Side-chain substitutions in a minibinder against DMSO reductase subunit B

The target was subunit B of a bacterial anaerobic dimethyl sulfoxide reductase.

Target sequence: MVKQYGFLINTKDCYGCRTCSMACKSENVTPPGVLWRRVREFNHDSPNTQAFITMSCNHCDDPQCLKVCPADTYTKRADGIVVQDHEKCIGCQMCIMACPYHAPVFDPAEGKTSKCNMCAERLDEELLPRCVESCPTGAIEFGEISELRKKHTTNWEVLEKRYKMPDHTISNPNIVIIGMED

Starting binder sequence: NEYRERFLELVDELDEEDAREIRRKLERAQREKDPRAKYRILGEIMAQLHEAQPEQMSPELMRRMYRALLQ

The two are predicted to dock like this:
Amino acid sequence: MVKQYGFLINTKDCYGCRTCSMACKSENVTPPGVLWRRVREFNHDSPNTQAFITMSCNHCDDPQCLKVCPADTYTKRADGIVVQDHEKCIGCQMCIMACPYHAPVFDPAEGKTSKCNMCAERLDEELLPRCVESCPTGAIEFGEISELRKKHTTNWEVLEKRYKMPDHTISNPNIVIIGMED
Amino acid sequence: NEYRERFLELVDELDEEDAREIRRKLERAQREKDPRAKYRILGEIMAQLHEAQPEQMSPELMRRMYRALLQ
């Protein structure tokens, strides 16, 4: 039984094509303008240090979205997936503000937020998340977070100091990121 | 209730301009007949308060203050 699912992102293999974003959008039929998996570019004007990080909700150990939600829409499953009961959402957007990664996305037409569900229905059918399946270089891996962490260590100091990523100790995200230049 | 009182205390600690803006938004939310509009205004208030006083605004406190204001 998986205790905590997570992603590994190898930035050396990510070239920013955004295929993962479009596959996620197609699989989850998200409204126009709503992207659950987004690609961020770093050092745009510096070719030797230009890098891309693909990221979605990190299904954190201490999910701030769950703590702040006044409608109690979020649940952390036994396998670690943080799921949202979309029907309960009232559209207050506090989860976006509280999430260090701003992973939930507001749809103004519906008046509700949504976010990555780690493709839980696909996992129930023993399929990979669509973002992983679609990546042409294999830059996105998926699995038990403890196993991913045995393979590689995230250099949080570099990510936070040099690339201004949020303090990972706020929510303890279940992601491994490798390949960013120190 | 105690979370409504806590919210008012936090607003009173802001500078006058920010406090006045938040009180104005609260009055709008109280008059609002459309639940979705009310939910968004209250969310804006919490975000503004959090930005001004992040050290005093844990997610749990925000959740409880929001629920108290909604009633």

All the structures and outcomes described here were computed rather than measured, and they remain unverified predictions.

The first variant combined Y66L and R67H in the binder's fourth helix, and it was predicted to bind far worse than the starting design. The ring of Y66 had rested against target P70, I90, C92 and M94, a largely nonpolar group. Next to it, binder R67 had lain along target P70, donated a hydrogen bond to that residue's backbone and formed a salt bridge with target D72. The variant could not be placed reliably on the target, so there were no new contacts to interpret. Leucine lacks the broad face of a ring, and histidine is shorter than arginine and mostly uncharged, so either substitution might have contributed. Neither was kept.

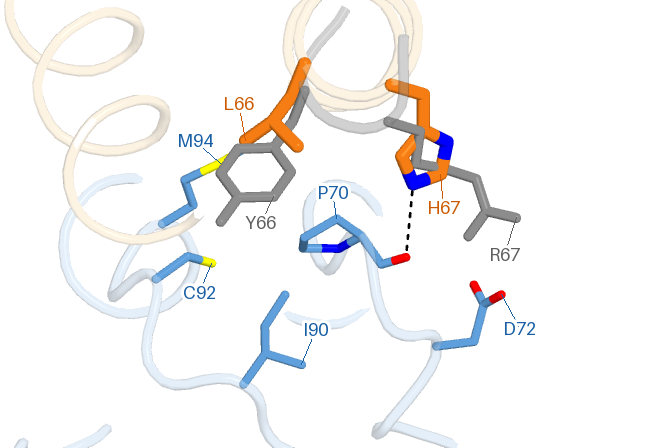
Y66L and R67H near target P70, D72, I90, C92 and M94, with old side chains in gray, new ones in orange and target residues in blue. In every panel, a dashed line is a polar contact in that particular model; some don't hold up in repeat predictions, and the text doesn't count them.

Y66F, also made on the starting design, was computed to be favorable. The phenylalanine touched the same target residues as the tyrosine had: P70, I90, C92 and M94. The two side chains differ only by a hydroxyl, which had no hydrogen bond to the target. A polar group pays a price for leaving water without finding a new partner, so the likely gain came from removing that cost while keeping the ring. This became the best design so far.

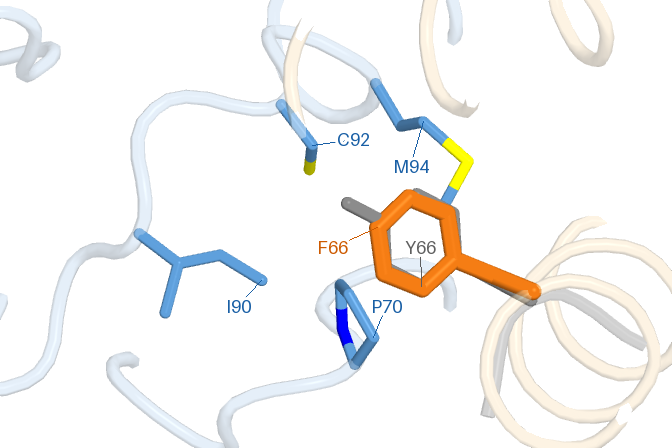
Y66F with target P70, I90, C92 and M94.

With F66 in place, R63L and R67K were introduced together, and predicted binding was greatly reduced. Binder R63, one helical turn from R67, had touched target V68 and C69, hydrogen bonded to the C69 backbone and paired with D72. Leucine retained only a contact with target P70, and the lysine at binder position 67 had no consistent partner. Elsewhere, binder P59 picked up target Q64, while binder M62 lost target M97. The acidic D72 was left without a salt bridge from either position, which plausibly explained much of the loss, and the pair was discarded.

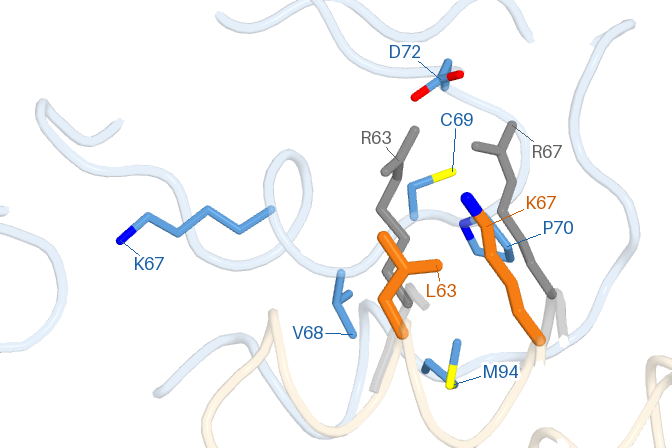
R63L and R67K with target K67, V68, C69, P70, D72 and M94.

F66K was predicted to diminish binding severely. Where the phenyl ring had covered target P70, I90, C92 and M94, the lysine variant gave no trustworthy bound arrangement. Lysine has a sizeable hydrocarbon stem, but it ends in a charge that needs water or an acidic partner, and none of those target residues is acidic. Putting a charge on this nonpolar patch was probably costly, on top of the loss of the ring. F66 stayed.

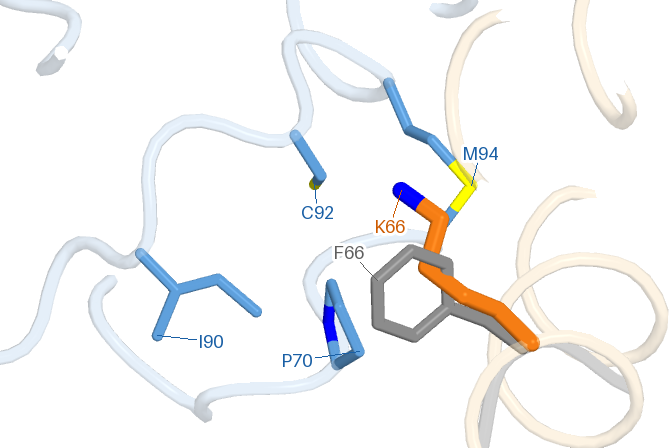
F66K, with the variant superimposed on the earlier design's pose, beside target P70, I90, C92 and M94.

The next variant paired Y39L, in the binder's third helix, with F66M, and it was expected to be a much weaker binder. Y39 and F66 had both touched target I90, approaching from different helices, and F66 had also covered P70, C92 and M94. The variant's position on the target was too uncertain to assign contacts. Both replacements were hydrophobic, which suggested that nonpolar character alone was not enough around I90 and that ring shape or size mattered at one or both positions. The pair was not retained.

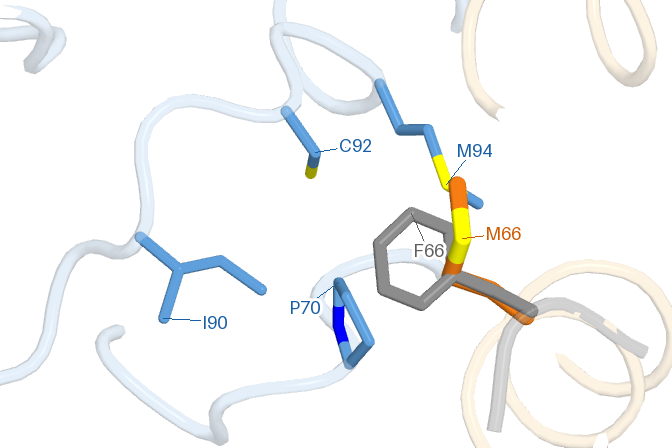
F66M with target P70, I90, C92 and M94.

H50K and R63K came next, and together they were predicted to boost binding. In the third helix, K50 lay against target M97 as the histidine had, and binder A47 now reached that methionine too. In the fourth helix, K63 kept the contacts with target V68 and C69 and the salt bridge with D72. It gave up the arginine's hydrogen bond to the C69 backbone and added a contact with P70. Lysine may have suited both sites because its flexible stem can follow a nonpolar surface while its charged tip reaches water or a carboxylate. Neither substitution was tested alone, so the gain belonged to the pair. Both joined F66 in the best design so far.

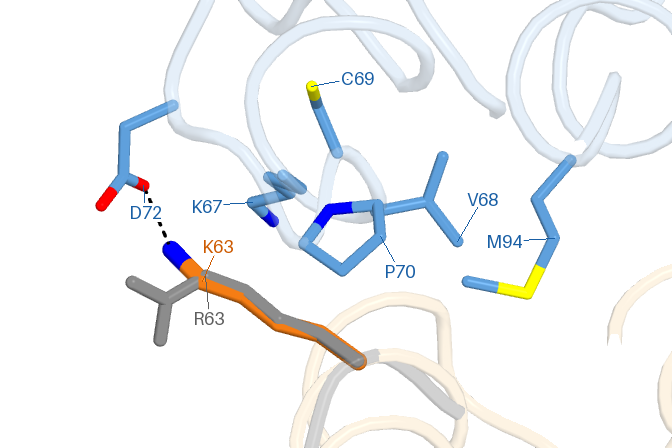
R63K with target K67, V68, C69, P70, D72 and M94.

On this new background, F66A was computed to be unfavorable. Alanine still touched target P70 and M94 but fell short of I90 and C92. Binder K63 also lost its contact with P70, and binder R36 lost a hydrogen bond it had been making to the backbone of target G111. A methyl group presumably left much of the patch uncovered. The penalty was milder than for lysine, consistent with an empty space being easier to tolerate than a charge, although the backgrounds differed. Phenylalanine was retained.

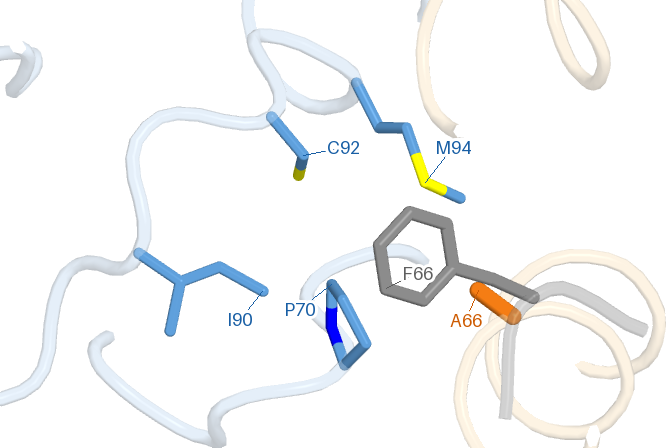
F66A with target P70, I90, C92 and M94.

R40Y, in the third helix, was predicted to bind worse than the best design so far. The arginine had lain against F106 on a target strand, whereas the tyrosine touched target Q93 instead. Arginine can complement an aromatic ring with its long stem and its flat, positively charged end. The stiffer tyrosine did not take over that contact, and Q93 appeared to be a poor exchange. R40 was kept.

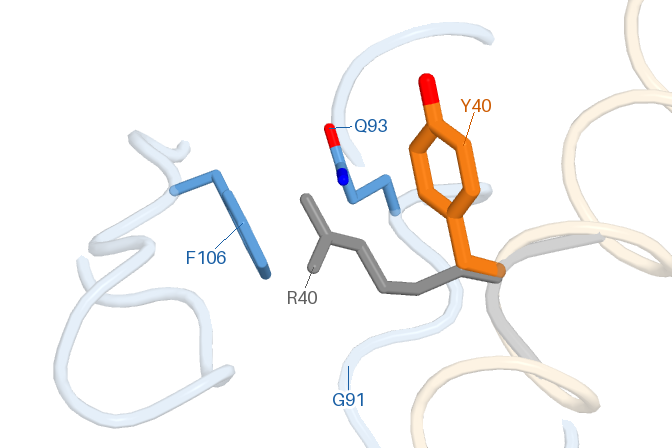
R40Y with target G91, Q93 and F106.

With P35L, also in the third helix, predicted binding was essentially unchanged. Neither proline nor leucine made a lasting contact with the target, so the added hydrophobic surface had nothing to cover. The neighboring binder R36 lost its hydrogen bond to the backbone of target G111 at no evident cost, suggesting that this bond was dispensable. The substitution was not adopted.

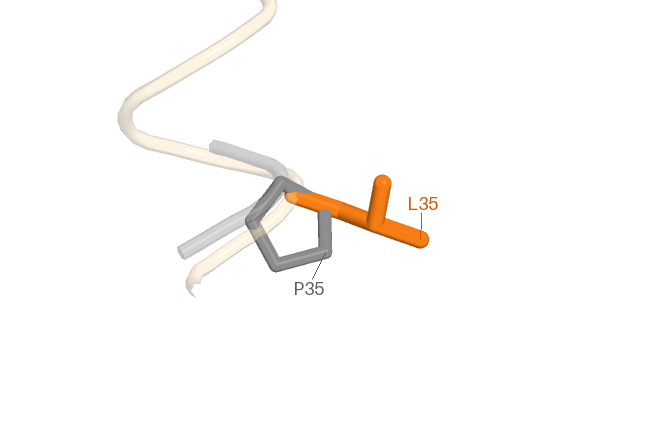
P35L, with no target residue close enough to be drawn.

R4L, in the first helix, was computed to be roughly neutral. This position was out of contact with the target before and after. Binder R36 moved its hydrogen bond from the backbone of target G111 to that of E110 and lost touch with K112. Such a shift, with no direct contact at the substituted site, suggested that R36 had several similarly good arrangements. The best design so far stood.

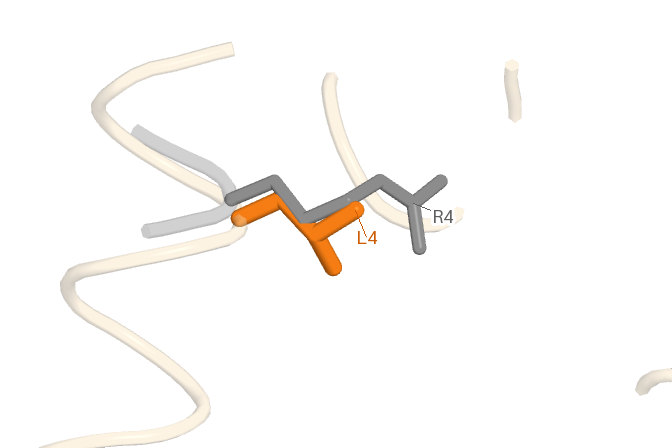
R4L, with no target residue near enough to be shown.

A variant carrying E2R in the first helix and Q56K in a loop was expected to bind about as well as the best design so far. Neither position engaged the target with its old or new side chain. Binder E60 gained a contact with target K67, and binder R36 lost its contact with target K112. Making the binder more positive away from the interface brought no apparent benefit, and the pair was left out.

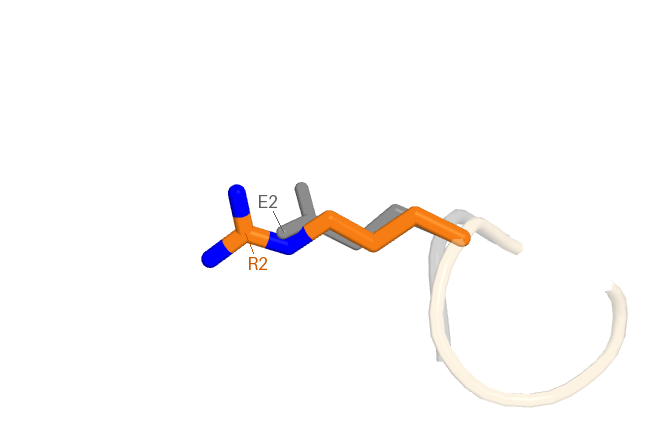
E2R, with no target residue within drawing range.

The binder substitution R67K was then made alone, and predicted binding was little changed. Lysine kept the contact with target P70 but lost the hydrogen bond to its backbone and the salt bridge with D72. Those polar interactions were apparently expendable here, perhaps because binder K63 could still pair with D72. This pointed to R63L, or to losing both salt bridges at once, as the trouble in the earlier R63L and R67K variant, though that comparison crossed backgrounds. With nothing gained, R67 stayed.

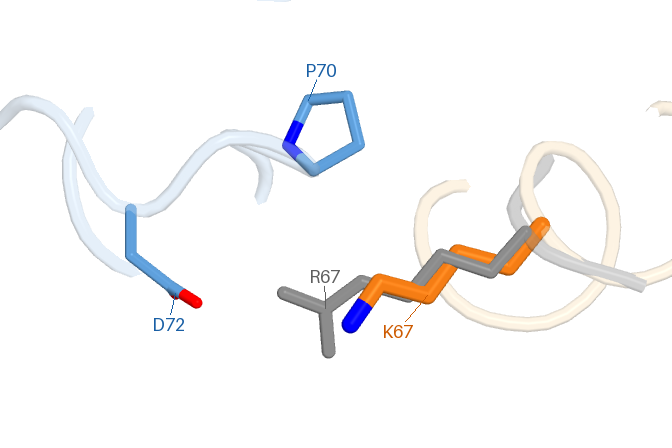
R67K with target P70 and D72.

A29F in the second helix and K33R in the following loop together had no appreciable effect on predicted binding. Neither site made a persistent target contact in either design. An added aromatic ring would be expected to help mainly where it meets a complementary surface, and F29 found none on the target. Neither substitution was carried forward.

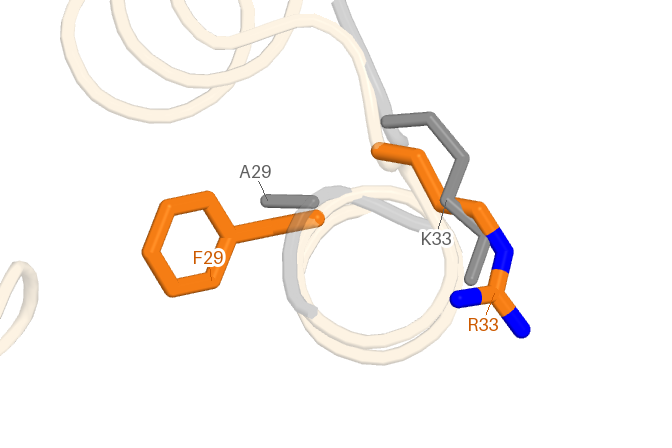
A29F and K33R, with no target residue close enough to be drawn.

E21R, in the second helix, was combined with Y39L, and the result was computed to be strongly unfavorable. Position 21 was clear of the target both times, and L39 still touched target I90. Binder R36 moved away from the like-charged target K112 and gained a hydrogen bond to the E110 backbone, but similar shifts had been harmless before. The contacts therefore did not explain so large a loss. Y39L was the likelier cause, since it lay in the interface and had appeared in another variant with much poorer predicted binding. It was never isolated, however, and an effect of E21R on the binder's own fold remained possible. Both were dropped.

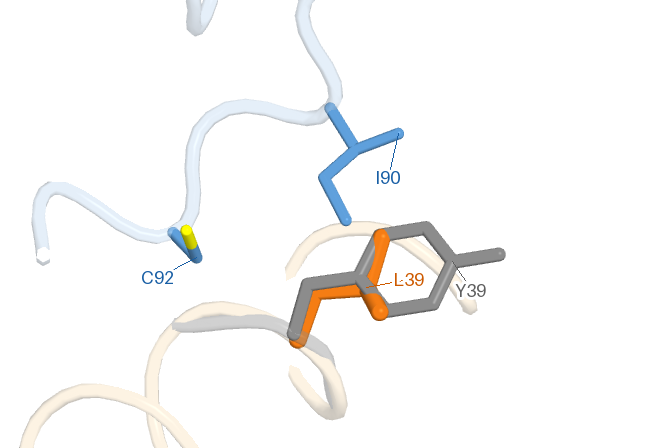
Y39L with target I90 and C92.

Pairing E2R with K33R left predicted binding about where it was. Both positions again stayed out of contact with the target, and the only addition was a hydrogen bond from binder R36 to the backbone of target E110. This agreed with the earlier variants containing either substitution, and the best design so far was unaltered.

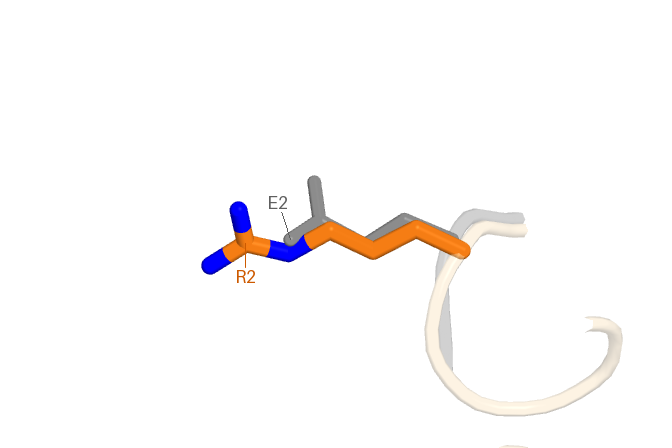
E2R, with no target residue near enough to be shown.

R36I and R40S, a turn apart in the third helix, were together predicted to bind much worse. R36 had hydrogen bonded to the backbone of target G111 and lain against K112 despite their like charges, while isoleucine only grazed E110 and G111. R40 had rested on target F106, while serine merely brushed G91 and Q93. Binder A47 also lost target M97, and binder K63 lost target P70, suggesting that the wider interface had loosened. The shorter side chains probably could not reach this part of the target. R40Y had already shown position 40 to be sensitive, but the share due to R36I was unknown. Both arginines were kept.

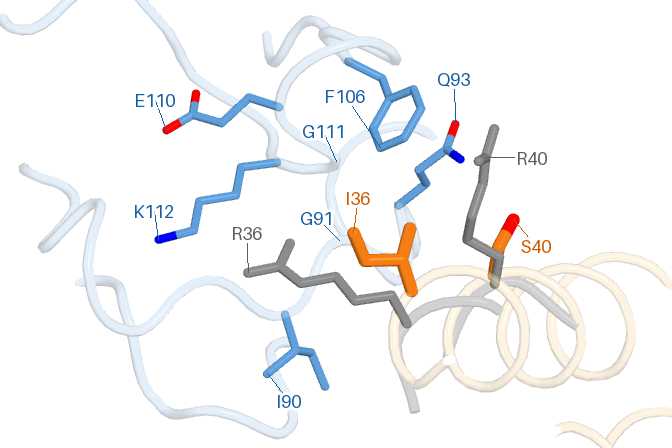
R36I and R40S with target I90, G91, Q93, F106, E110, G111 and K112.

K50Y was expected to give a weaker binder. Tyrosine touched target M97 just as lysine had, so the contacts offered no clear explanation. Aromatic rings often sit well against methionine, but this site may have suited a slender, flexible chain better. That would fit the earlier gain when histidine gave way to lysine, although R63K had accompanied that change. K50 was retained.

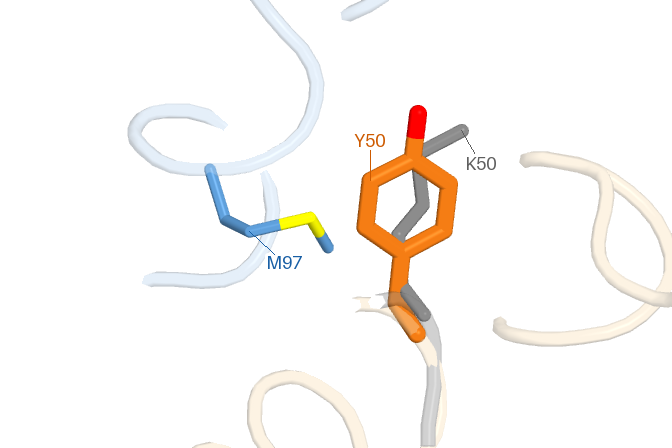
K50Y with target M97.

The best design overall carried H50K, R63K and Y66F. It was predicted to bind far better than the starting design, and its interface was modelled with confidence.

Final binder sequence: NEYRERFLELVDELDEEDAREIRRKLERAQREKDPRAKYRILGEIMAQLKEAQPEQMSPELMKRMFRALLQ

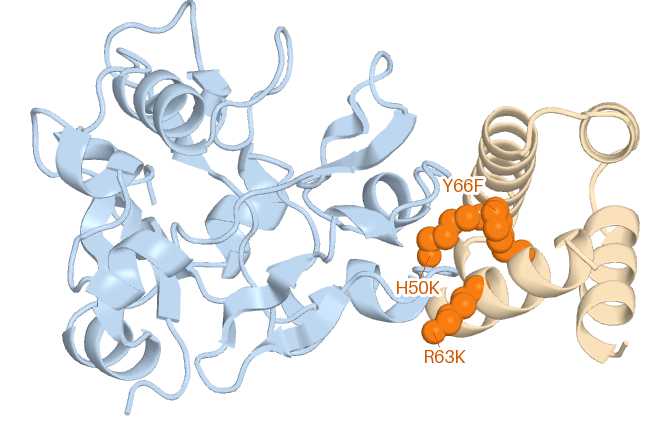
The whole final complex, with the target in pale blue, the binder in pale orange and the side chains that differ from the start as orange spheres.

For this target, the predictions favored an interface built from the binder's third and fourth helices, with an aromatic ring at position 66 over target P70, I90, C92 and M94. Phenylalanine was preferred to tyrosine there, alanine was unfavorable and lysine strongly so. Leucine and methionine at 66, and leucine at 39, appeared only in strongly unfavorable pairs, so the safer choice was to keep both rings against target I90. Binder M46, A47, P59 and M62 extended the nonpolar contact across target V68, M94 and M97, but were not varied.

Around that center, the predictions favored long, basic side chains: lysine at 63 to span target V68 to P70 and pair with D72, arginine or lysine at 67, arginine at 40 against target F106, and lysine at 50 against target M97. Arginine at 36, beside the target loop from E110 to K112, was worth keeping, though its exact contacts mattered little. The changes to avoid were leaving D72 without a positive partner, shortening the side chains at 36 and 40 together, and putting tyrosine at 40 or 50. Substitutions at positions that did not touch the target offered no predicted gain.